User: The target is Stress-response A/B barrel domain-containing protein, from Mesangiospermae.

Target sequence: MAEAKGAVVKHVLLAKFKDGVSPETIEELIKGYANLVNLIEPMKAFHWGEDVSIENLHQGYTHIFESTFETKEAVAEYIAHPAHVEFATIFLGSLDKALVIDYKPTSVSL

Starting binder: SEKEEQERILVEMFMARFEQVKRIMENGLDDPEDRKIAKAYLKAMRTTIKVMERKGLDKKVIEELKKMLKELKEEFEAQ

In silico complex, binder last:
Amino acid sequence: MAEAKGAVVKHVLLAKFKDGVSPETIEELIKGYANLVNLIEPMKAFHWGEDVSIENLHQGYTHIFESTFETKEAVAEYIAHPAHVEFATIFLGSLDKALVIDYKPTSVSL
Amino acid sequence: SEKEEQERILVEMFMARFEQVKRIMENGLDDPEDRKIAKAYLKAMRTTIKVMERKGLDKKVIEELKKMLKELKEEFEAQ
């Protein structure tokens, strides 16, 4: 078992960028998203990836963004943070669609 | 236009938080966690208005959102 840590909440965003958003713009947006870790104390970690699935079940989503928080209250503080509001306005404006799920990782013992 | 799109996104963000606060209040504010979450959402709505003001967006829209936030905060504080 890994070292004991408090419960975490994963904030997951699936995204498809609008046609015409350049790869350079996407790179800048991702850097801006990652930088929120430095600006917003409750945001503890950030990871992202492009879809590499082979079953063609992605429903058009191309990118996944995962942020880590200690509690639901921390997510609420993040949502209210001015840096998040400013970034989200720009980021969401670049998306054709998005799906957001927040979850608490849960293990299954069999 | 770009300003119209930014306004649409910001209004949508505001309205999402408005509905979340209403839902929390409908379930009751006995849970301290729910109360903290609702307070954070109210703060997010105020931040959204400040961002709209900084961007010079439509003043009539901004005043309408301010009225909605004021009324929602009064409802929240009455509980």

Expert: No experiments stand behind the structures or binding outcomes discussed here; all are predictions.

User: Evaluate the effect of the binder substitution A40L on affinity for the target.

Expert: Predicted affinity increases greatly, making this design the reference, the running best on which later rounds build. In the binder's second helix, Ala40 touches target Ala76, while leucine also reaches target Glu77. Binder Tyr41 now meets Ala76 too. The longer nonpolar side chain probably covers more of the target helix.

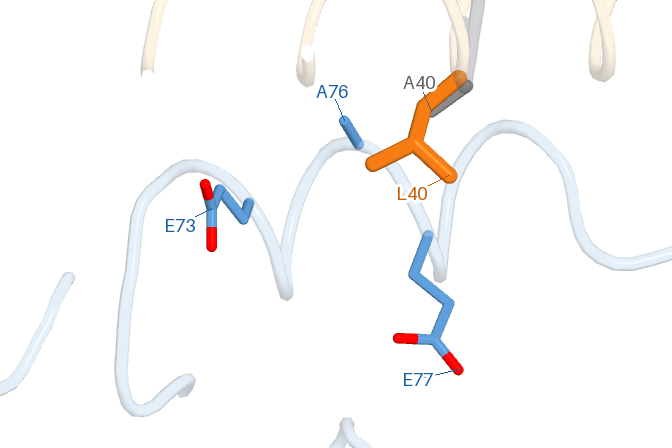
A40L beside target Glu73, Ala76 and Glu77, with the old side chain gray, the new one orange and target residues blue. In every panel, a dashed line is a polar contact in that particular model; some don't hold up in repeat predictions, and the text doesn't count them.

User: Is K43Y with A44Y likely to harm binding?

Expert: Yes, it is predicted to be very harmful, so the reference stays. Binder position 43 shifts from target Ala80 to Pro82, and position 44 adds target Val85 to Ile79 and Ala80. However, binder Met13, Arg17 and Ile37 lose target Ala88, Ile79 and Lys72, respectively. The bulky rings may push the surfaces apart.

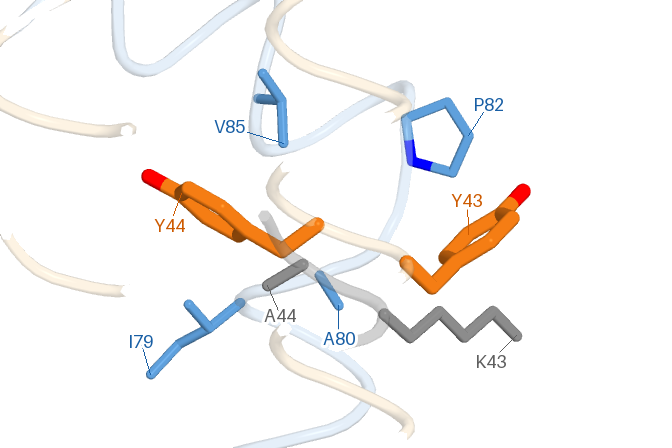
K43Y and A44Y with target Ile79, Ala80, Pro82 and Val85.

User: Is binding worse or better with Q6N and T48F?

Expert: Worse in the prediction, and neither is kept. Position 6, in the binder's first helix, still meets target Thr89. In its second helix, Phe48 rests against target Val85, which threonine only grazes. Yet binder Met13 loses target Val85 and Ala88, and binder Lys43 loses target Ala80, perhaps outweighing that gain.

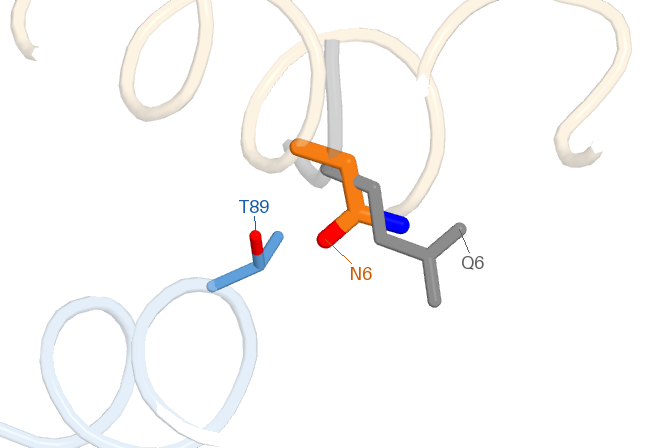
Q6N beside target Thr89.

User: Will Q6K and I9M let the binder engage the target more strongly?

Expert: No, it is expected to bind far less strongly, and both are dropped. Binder Lys6 largely gives up glutamine's contact with target Thr89. Binder Met9 keeps target Leu92 and adds Gly93, while binder Val51 separates from target Val85. Either substitution could be responsible.

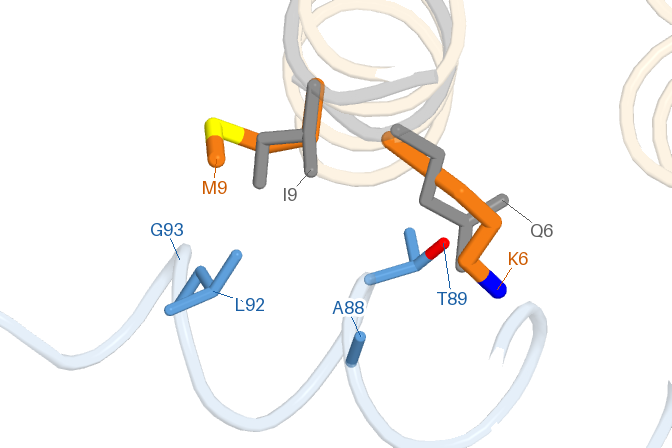
Q6K and I9M with target Ala88, Thr89, Leu92 and Gly93.

User: How do L10K and L40F together affect affinity?

Expert: Computed affinity falls sharply, so both leucines stay. Binder Lys10 remains against target Thr89 and adds a hydrogen bond to it. Binder Phe40 reaches target Glu73 as well as Ala76 and Glu77. These gains don't explain the decline, though partly burying a charge or accommodating a rigid ring can be costly.

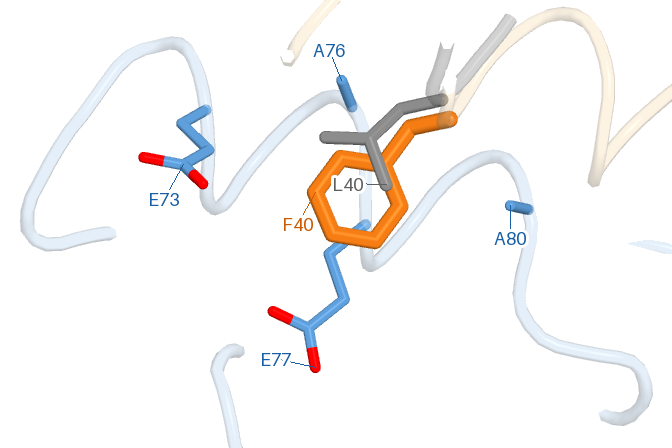
L40F with target Glu73, Ala76, Glu77 and Ala80.

User: Are R17Y and T48S likely to be harmful?

Expert: Yes, a large loss is predicted, and the reference holds. Binder Tyr17 touches target Ile79 as arginine does, and binder Ser48, like threonine, only brushes target Val85. Binder Tyr41 moves from target Ala76 to Ile79. These modest changes leave the loss unexplained.

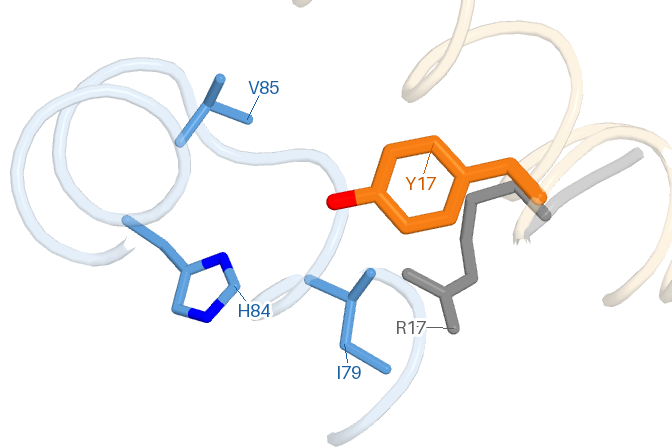
R17Y with target Ile79, His84 and Val85.

User: Is binding worse or better with A44M?

Expert: Much worse, by prediction, so alanine stays. Binder Ala44 sits against target Ile79 and Ala80, but with methionine the binder cannot be placed reliably on the target. The helices probably approach too closely here for a long side chain, which also fits the round containing A44Y.

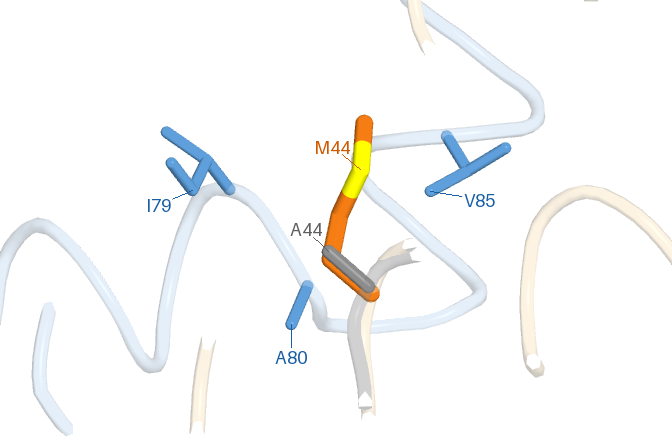
A44M with target Ile79, Ala80 and Val85.

User: Will E5Q make the binder hold the target more strongly?

Expert: No, modelled binding is about as strong, and the reference keeps Glu5. This first-helix residue forms a salt bridge with target Lys18, whereas neutral glutamine hydrogen-bonds to the backbone of target Gly93. One polar interaction may compensate for the other.

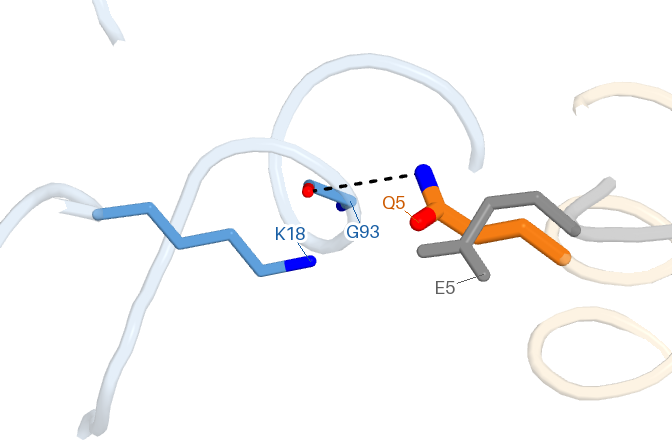
E5Q with target Lys18 and Gly93.

User: Evaluate the effect of K36Y on affinity.

Expert: Predicted affinity decreases, and tyrosine is not kept. Like lysine, it lies against target Glu73, and it adds a hydrogen bond to target Glu77. Binder Ile37 gains target Ala76, while binder Lys43 loses target Ala80. Removing a positive charge beside these glutamates may cost more than the new contacts return.

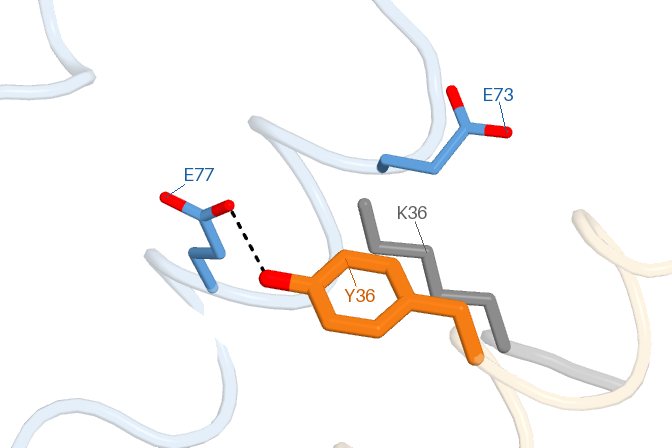
K36Y with target Glu73 and Glu77.

User: Is Q6L with R54N likely to hurt binding?

Expert: Yes, severe harm is predicted, leaving the reference unchanged. Binder Leu6 maintains contact with target Thr89. Binder Arg54, however, has a salt bridge to target Glu86, and the shorter, neutral asparagine finds no lasting partner. That loss is a plausible cause, although this round doesn't isolate it.

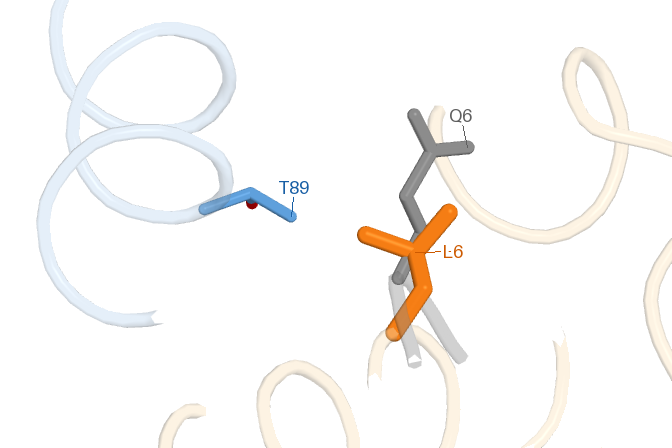
Q6L beside target Thr89.

User: Is binding worse or better with A44V and T47D?

Expert: Predicted binding is far worse, and both are discarded. In the reference, binder Ala44 meets target Ile79 and Ala80, while binder Thr47 hydrogen-bonds to the backbone of Ala80 and touches target Pro82 and Val85. The variant has no dependable bound arrangement. Branched valine may crowd the site, and aspartate's charged side chain cannot donate a hydrogen bond as threonine's can.

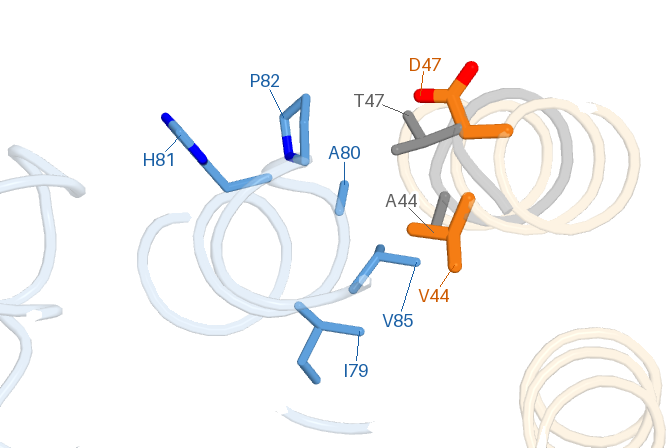
A44V and T47D with target Ile79, Ala80, His81, Pro82 and Val85.

User: Will M13I and T48Y strengthen engagement?

Expert: No, it is computed to be much weaker, so neither carries forward. Binder Met13 lies against target Val85 and Ala88, whereas isoleucine merely skims target Leu92. Binder Tyr48 gains fuller contact with Val85, but binder Arg17 and Ala44 lose target Ile79, and binder Lys43 loses target Ala80. Both the loss of methionine's reach and the ring's bulk could contribute.

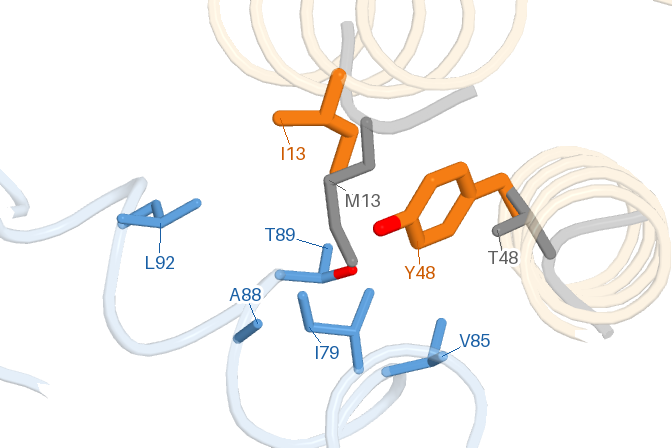
M13I and T48Y with target Ile79, Val85, Ala88, Thr89 and Leu92.

User: What do Y41L and T48I do to affinity?

Expert: Predicted affinity increases, and this becomes the reference. Binder Leu41 gives up tyrosine's contact with target Ala76 and makes no consistent replacement. Binder Ile48 settles against target Val85, which threonine hardly reaches. Isoleucine may supply nonpolar contact without the bulk of a ring, but its effect can't be separated from that of Y41L.

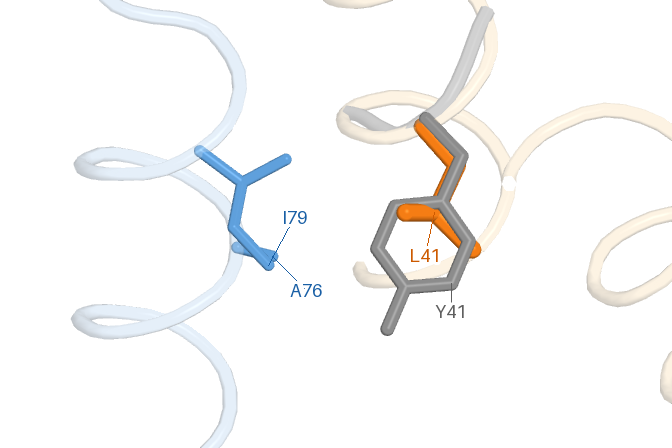
Y41L with target Ala76 and Ile79.

User: Are Q6H and K36R likely to harm binding?

Expert: No, they are predicted to help, and both join the reference. Binder His6 preserves contact with target Thr89. Binder Arg36 stays against target Glu73 and adds a salt bridge to it, though binder Glu33 loses its bridge to target Lys72. Arginine's broad charged group may pair better here than lysine's, but histidine could also contribute.

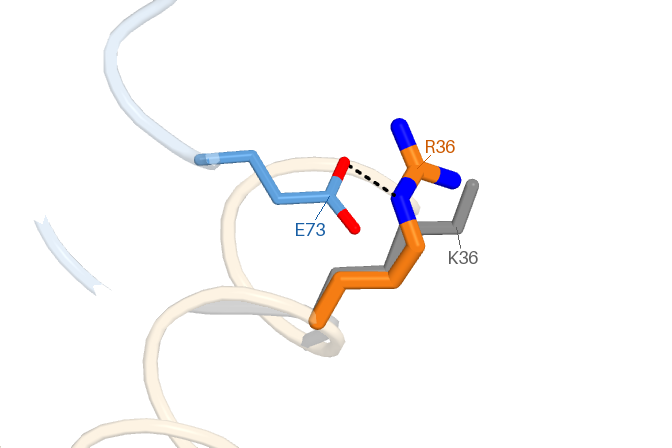
K36R beside target Glu73.

User: Is binding worse or better with I9Y and R36N?

Expert: Far worse as modelled, so the reference stands. Binder Tyr9 keeps target Leu92 but trades Thr89 for Gly93. Binder Asn36 still touches target Glu73, with a hydrogen bond replacing the salt bridge. Binder Met13 gains target Thr89, while binder Glu5 loses its bridge to target Lys18. Weaker charge pairing may be part of the cause.

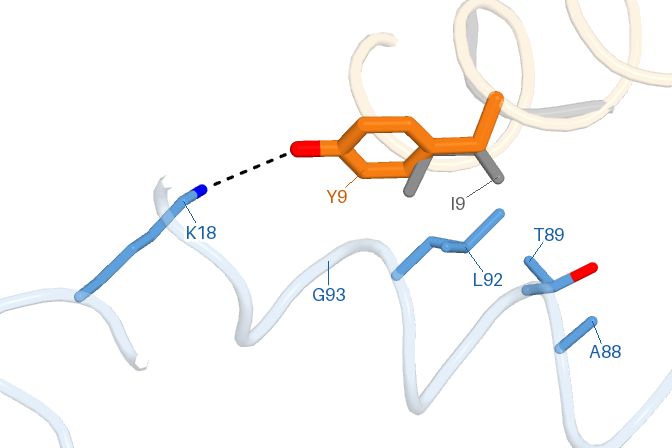
I9Y with target Lys18, Ala88, Thr89, Leu92 and Gly93.

User: Will L40V let the binder engage more strongly?

Expert: No, less strongly according to the prediction, so leucine remains. In this reference, binder Leu40 spans target Glu73, Ala76 and Glu77, and valine no longer reaches Glu73. Binder Met13 and Lys43 also lose target Ala88 and Ala80, respectively. Like alanine, valine seems too short.

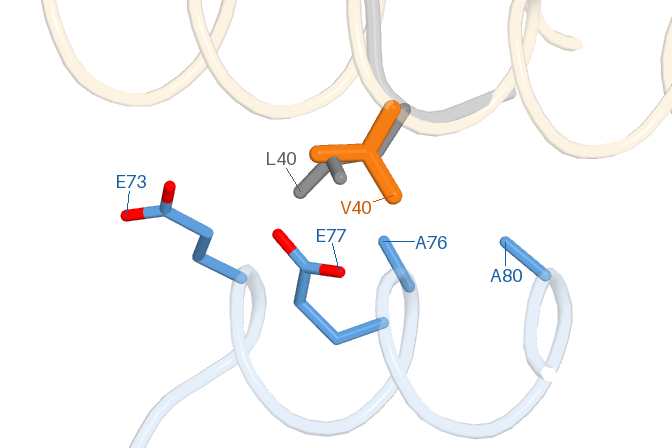
L40V with target Glu73, Ala76, Glu77 and Ala80.

User: Which design is best overall?

Expert: The one carrying Q6H, K36R, A40L, Y41L and T48I. It is predicted to bind far better than the starting binder, with a confidently modelled interface.

Final binder: SEKEEHERILVEMFMARFEQVKRIMENGLDDPEDRRIAKLLLKAMRTIIKVMERKGLDKKVIEELKKMLKELKEEFEAQ

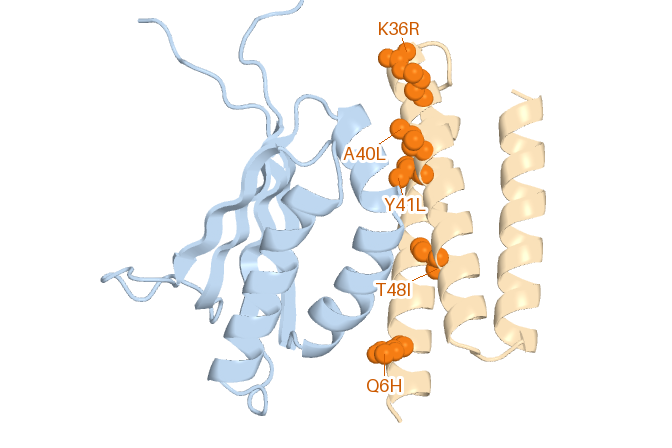
The whole final complex, with the target pale blue, the binder pale orange and side chains that differ from the start as orange spheres.

User: What does this target want from a binder?

Expert: The predictions favor a closely fitted, mostly nonpolar center. The clearest evidence is on the binder's second helix: leucine at 40 to cover target Glu73, Ala76 and Glu77, and small alanine at 44 against target Ile79 and Ala80. Further along, binder Thr47 hydrogen-bonds to the target backbone and joins Ile48 and Val51 around target Val85. On the first helix, binder His6, Ile9, Leu10 and Met13 cover the target patch of Ala88, Thr89 and Leu92, though these positions change only in paired substitutions.

Around that center, the predictions favor complementary charges, with binder Arg36 facing target Glu73, and binder Arg54 and Lys55 facing target Glu86. Binder position 5 accepts glutamate or glutamine.

They argue against enlarging binder position 44, shortening 40 or removing the positive charge at 36. Less certainly, since the evidence comes from pairs, they disfavor aromatic rings at 9, 17, 40, 43 and 48, and replacing Met13, Thr47 or Arg54. Added contacts alone do not ensure better predicted binding, especially when others are lost elsewhere.